Sequence changes in a nanobody directed at a bacterial four helix bundle protein

The target was a bacterial four helix bundle protein.

Target sequence: MDKPHKKLDVWKLSMELSRRIYHLTAGNPGEGKFGLVPQMRRAAVSVPSNLAKGAARSSDNEFRNFLSIARSSLSELDTQLDLSQQLGFITVESRSEVDGLLTRVDKMLYALYQLKKGIVPSK

Starting nanobody, numbered sequentially along the chain: QVQLQESGGGLVQAGGSLRLSCAASGSTSGIEFYDWDRQAPGKQRELVATIDSEGLALYADSVKGRFTISRDNAKNTVYLQMNSLKPEDTAVYYCNAGIPIRFGNGLNYWGQGTQVTVSS

Folding the sequences together gives this model.
């Protein structure tokens, strides 16, 4: 299905982040399999999913609401990555491999939010 | 610390072109993002364009197809090529450089702005 969100570079970037989270969590111990891994994967997939929902809306205000939800899911994922590292499910090195993508996705979600509002917050 | 120096503003006729430059100096190694913002008299500042370290760019709808943001990482410089200028593009244009910190506001550095005036 050819939909407006598939033309968005930020959606493509968030899909790549989701792929990287699936690869990062593929080797986790059984204890993580039923707890933290499914939650991390759900949070990662929520980012492009909310971009898709927002892009399907007819108003910029509704789109901005879904962008906020996507950024919240990214914050949730970052917290879960911190916990996974502290529990020894992933290494510092493995975690750092996705840090760049997390940062880029977050900035681009915020920029898109600002562009739909037309107002830049003061410093 | 990072200092930003904008240049390339001026007076131009409608339909004309200008190229803005913003040179970053100082502790530039952590800069991931550059933004161009503008503020017209009596209006709120608005984001015009953003570019990340990989060259991914986003634009305001009002400038799409007319403006192009680009960066030269070797020179620590970001550009805004502005074509088909309209009187509505008249504003002070500000460069912003960002060093991100996740879940904080990060470090942002602003230039002093450069005036762009488009006469009809």
């Amino acid at each position: 299905m050819d939909k407006p969100h598939k033309k968005l570079d930020v959606w493509k970037l968030s899909m790549e982040l989701s792929r990287r989270i699936y690869h990062l969590t593929a080797g986790n111990p059984g204890e993580g399999k039923f707890g933290l891994v499914p939650q991390m994967r759900r949070a990662a997939v929520s980012v492009p999913s909310n971009l898709a929902k927002g892009a399907a809306r007819s108003s910029d205000n509704e789109f901005r609401n879904f962008l906020s939800i996507a950024r919240s899911s990214l914050s949730e994922l970052d917290t879960q990555l911190d916990l996974s590292q502290q529990l020894g499910f992933i290494t510092v090195e493995s975690r750092s491999e996705v840090d760049g993508l997390l940062t880029r996705v977050d900035k681009m979600l915020y920029a898109l939010y600002q562009l739909k509002k037309g107002i830049v917050p003061s410093k | 610390q990072v200092q930003l120096q904008e240049s390339g503003g001026g007076l131009v006729q409608a339909g004309g072109s200008l190229r803005l430059s913003c040179a970053a100096s100082g502790s530039t190694s952590g800069i991931e993002f550059y933004d161009w913002d503008r503020q017209a008299p009596g209006k709120q500042r608005e984001l015009v364009a953003t570019i990340d370290s990989e060259g991914l760019a986003l634009y305001a709808d009002s400038v799409k197809g007319r403006f192009t943001i680009s960066r030269d990482n070797a020179k620590n410089t970001v550009y805004l090529q502005m074509n088909s200028l309209k009187p509505e593009d008249t504003a002070v244009y500000y460069c912003n450089a960002g060093i991100p910190i996740r879940f904080g506001n990060g470090l942002n550095y602003w230039g002093q702005g450069t005036q762009v005036t488009v006469s009809s």

All structures and outcomes reported here were predicted by computation, and none was measured in an experiment.

The starting nanobody served as the initial reference. The first candidate carried G104R in CDR3, where the glycine had made no steady contact with the target. The variant was predicted to be about as able to bind as the reference, and the change was not kept. The new arginine only grazed target R71, while binder N105 came to lie against target Y110. The added side chain apparently found too little to hold in this pose.

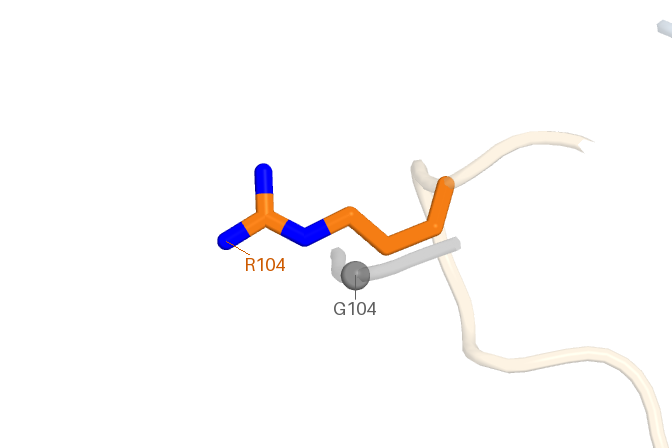
G104R, with the old residue in gray and the new one in orange; target residues, blue in the close-ups, were too distant to be drawn here. Throughout, dashed lines are the polar contacts of just the one model drawn; the description keeps to bonds found in a majority of the models.

D52E lengthened a CDR2 aspartate that formed a salt bridge with target R104 and rested against target M108. Predicted binding was impaired. The glutamate retained both interactions, so the contacts did not account for the loss. One possibility is that the extra methylene fitted less comfortably in a space suited to aspartate.

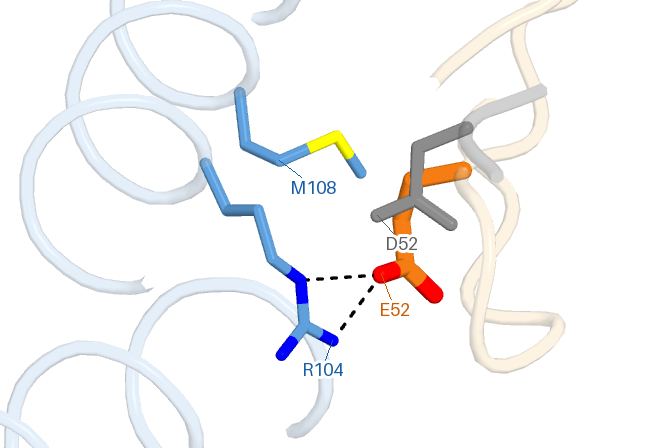
D52E with target R104 and M108.

L56K replaced a CDR2 leucine that lay against target D9 and M108. The change rendered the binder far less potent at binding in the prediction, and no reliable pose was obtained. Although a lysine might in principle have paired with D9, the leucine's nonpolar contact with M108 was probably worth more.

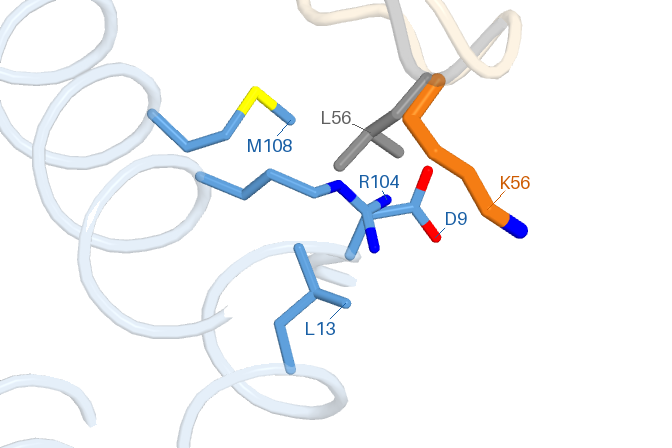
L56K with target D9, L13, R104 and M108.

Y59W enlarged a CDR2 tyrosine that only brushed target L115. The variant was expected to bind about as well as the reference and was not adopted. The tryptophan made equally marginal contact with L115, and neighbouring binder L58 gained contact with target A111. Position 59 appeared to be peripheral, so a larger ring had little to add.

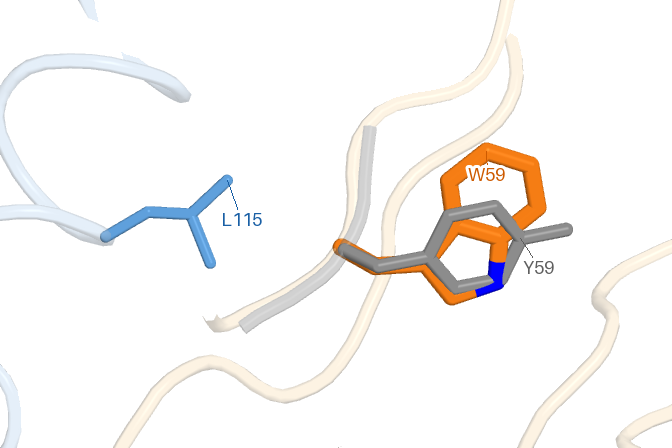
Y59W with target L115.

L56E put a negative charge in place of the leucine that touched target D9 and M108. Modelled binding was severely impaired, and the binder could not be placed with confidence. Repulsion from D9 may have contributed, but the similar result with lysine suggested a shared cause, the loss of a hydrophobic side chain beside M108.

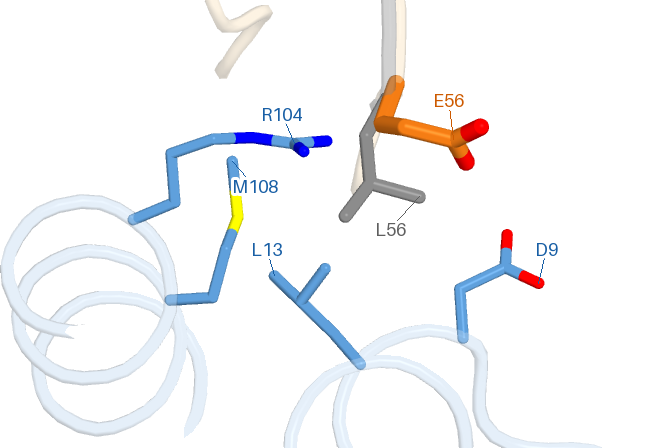
L56E, superimposed on the reference pose, with target D9, L13, R104 and M108.

R102P removed a CDR3 arginine that formed a salt bridge with target D78 while lying near the like charge of target R95. This change was computed to render the binder less potent at binding. The proline made only a glancing contact with target T103. The lost salt bridge was a plausible cause, although proline also restricts the backbone and may have disturbed the loop.

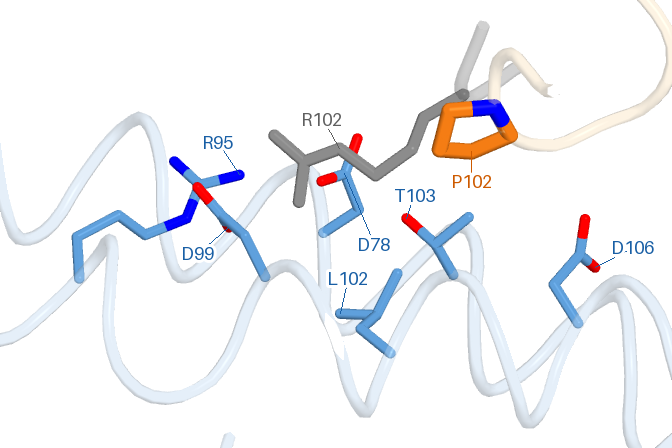
R102P with target D78, R95, D99, L102, T103 and D106.

F103V shrank the adjacent CDR3 phenylalanine, which rested on target S75 and D78. The variant was predicted to leave binding about the same, and the reference stood. The valine contacted target L74, D78, L102 and D106, and the backbone of binder G104 formed a hydrogen bond to D106. These new contacts may have offset the loss of the ring, suggesting that the site could accommodate hydrophobic residues of different sizes.

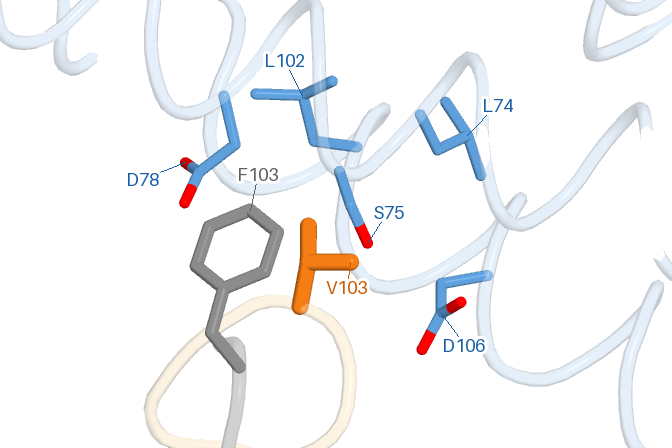
F103V, with the reference binder superimposed on the new pose, and target L74, S75, D78, L102 and D106.

L56G deleted the side chain that lay against target D9 and M108. Predicted binding was greatly impaired, with no dependable pose. Because glycine introduced no charge, unfavorable electrostatics could not explain all the losses at this position. The simplest inference from lysine, glutamate and glycine together was that the interface depended on the nonpolar bulk of leucine.

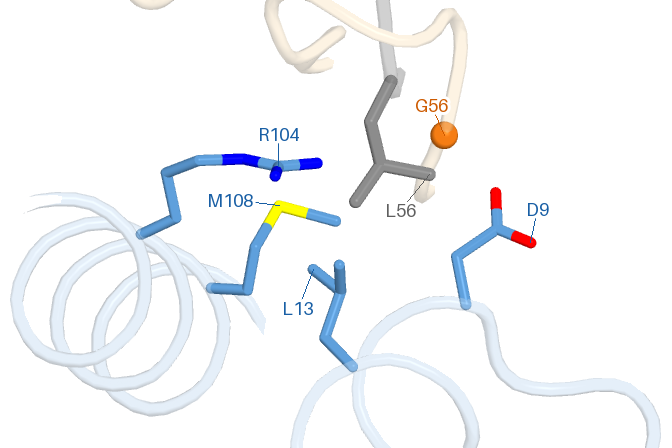
L56G with target D9, L13, R104 and M108.

G98Q added a side chain at a CDR3 position that had no stable contact with the target. It rendered the binder more potent at binding in the model, and this candidate became the reference. The glutamine formed a hydrogen bond to target K107, the lysine that binder D35 paired with. The amide probably helped by giving that lysine a further polar partner, and replacing a flexible glycine may also have steadied the loop.

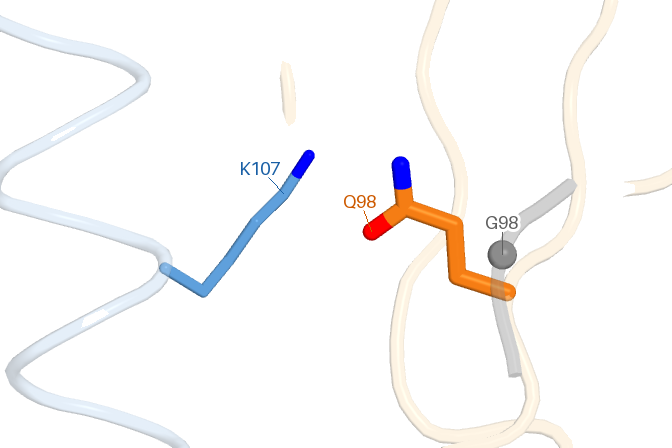
G98Q with target K107.

D52S, made with Q98 in place, removed the carboxylate of the aspartate that paired with target R104 and touched target M108. The variant was predicted to be much less able to bind, and its pose was uncertain. Serine is too short and lacks the charge to reproduce the salt bridge. Taken with the milder loss from glutamate, this suggested that position 52 needed both a negative charge and the reach of aspartate.

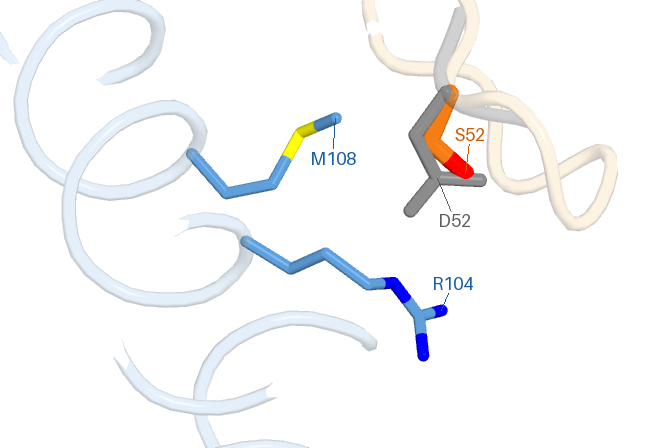
D52S, superimposed on the reference pose, with target R104 and M108.

T50Q replaced a small CDR2 threonine, which sat against target M108, with a longer polar residue. Computed binding was sharply impaired, and no trustworthy placement of the binder emerged. The glutamine may have been too long, or too polar, for the space beside the methionine.

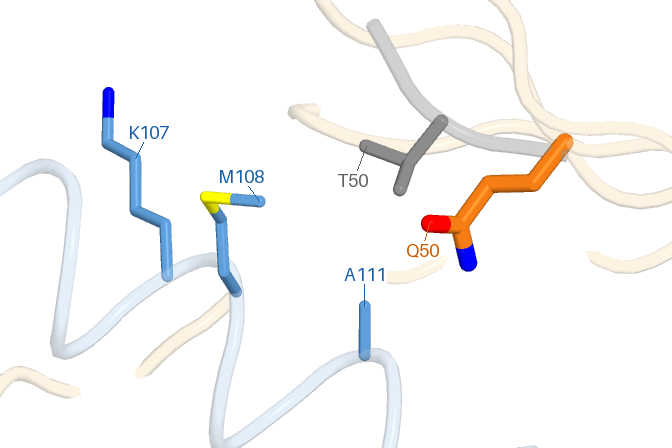
T50Q with target K107, M108 and A111.

T50L offered target M108 a larger hydrophobic neighbour in place of the same threonine. In the prediction, it rendered the binder far less potent at binding. The leucine contacted target K107 and M108, but the salt bridge from binder D35 to K107 was lost, as was the contact of binder L47 with target Q114. New salt bridges from binder E54 to target R104 and from binder R102 to target D82, along with contact between binder L56 and target L13, did not compensate. Since both polar and nonpolar replacements fared badly, size was the likelier constraint, with leucine apparently crowding K107 away from D35.

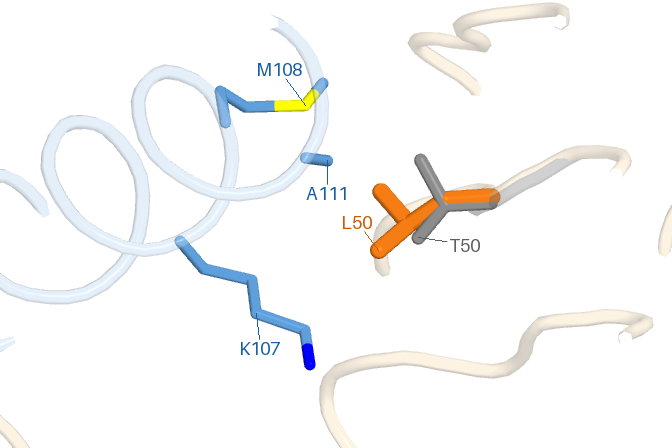
T50L with target K107, M108 and A111.

G104R was then examined on the reference carrying Q98, in which G104 still had no steady target contact. The variant was predicted to be better able to bind and became the new reference. This time the arginine formed a salt bridge with target D106 and hydrogen bonds to target S75 and the backbone of target R71. It lay against both D106 and R71, despite sharing the positive charge of the latter, and binder L58 gained contact with target V10. The earlier G104R candidate had differed only in lacking Q98, so the benefit appeared to depend on that glutamine, perhaps because it positioned CDR3 where the arginine could reach these partners.

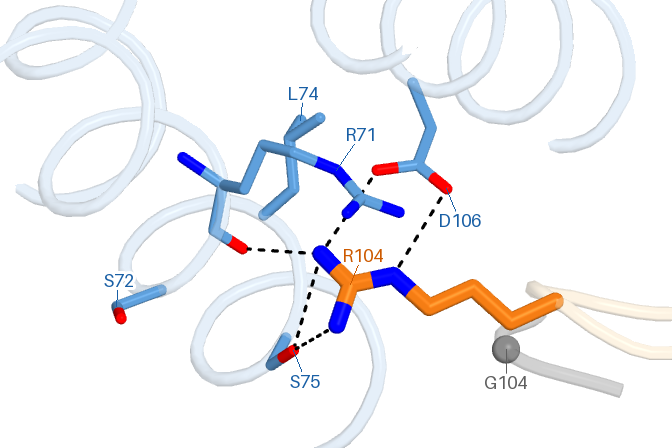
G104R with target R71, S72, L74, S75 and D106.

Q98E, made with binder R104 retained, converted the amide that hydrogen bonded to target K107 into a carboxylate. Predicted binding was impaired, and Q98 was kept. The glutamate formed a salt bridge with K107, and binder T50 gained contact with target A111, so the contacts alone did not explain the decline. With binder D35 already pairing with K107, another negative charge may have cost more in desolvation and repulsion than it returned.

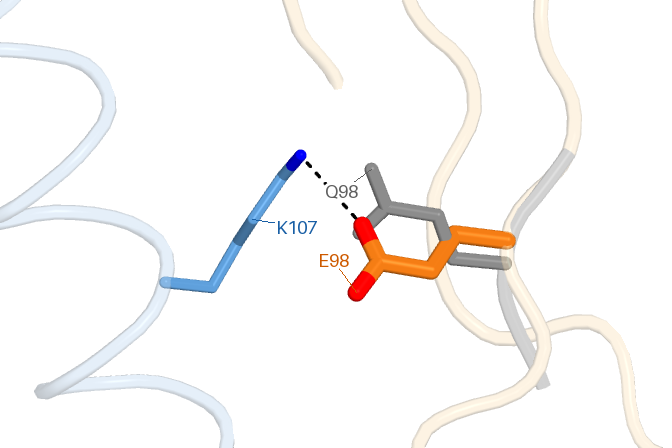
Q98E with target K107.

F33W enlarged a CDR1 phenylalanine that lay across target T103, R104, K107 and M108. The change was computed to render the binder much less potent at binding. The tryptophan still touched T103, R104 and K107, but it no longer reached M108, and binder T50 and D52 also lost that methionine. Binder E54 exchanged its packing against target R104 for a salt bridge. The bulkier ring probably pushed the surrounding residues away from M108.

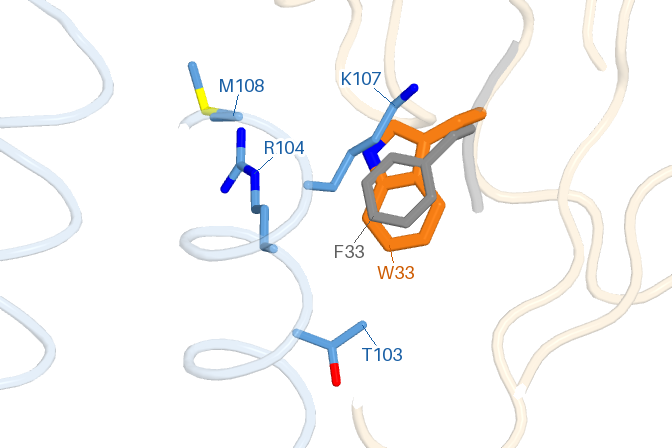
F33W with target T103, R104, K107 and M108.

The best design overall carried G98Q and G104R. It was predicted to bind far better than the starting nanobody, and its interface was modelled with confidence.

Final sequence: QVQLQESGGGLVQAGGSLRLSCAASGSTSGIEFYDWDRQAPGKQRELVATIDSEGLALYADSVKGRFTISRDNAKNTVYLQMNSLKPEDTAVYYCNAQIPIRFRNGLNYWGQGTQVTVSS

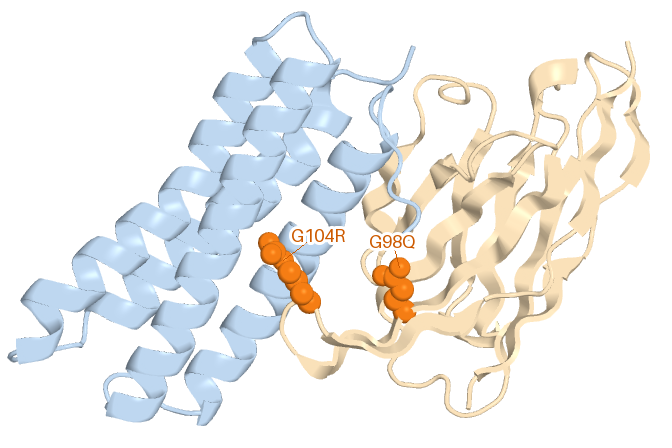
The whole final complex, with the target in pale blue, the binder in pale orange and the side chains that differ from the start as orange spheres.

For this target, the predictions favored a close fit around the helical face bearing R104, K107 and M108. On the binder, that meant phenylalanine at 33, a small threonine at 50 and a hydrophobic leucine at 56, all against target M108, with L47 and L58 covering the adjoining nonpolar surface. Target R104 was best served by the short acid D52, and target K107 by D35 together with the neutral amide of Q98. In CDR3, an arginine at 104 was favored for reaching target D106, S75 and R71, but only alongside Q98. Position 103 accepted either phenylalanine or valine in the starting design, and arginine was preferred to proline at 102, although its salt bridge was absent from the final model. The predictions argued against extra bulk at 33 or 50, charge or glycine at 56, a longer or neutral residue at 52, and an acid at 98, even where such a change created a new salt bridge.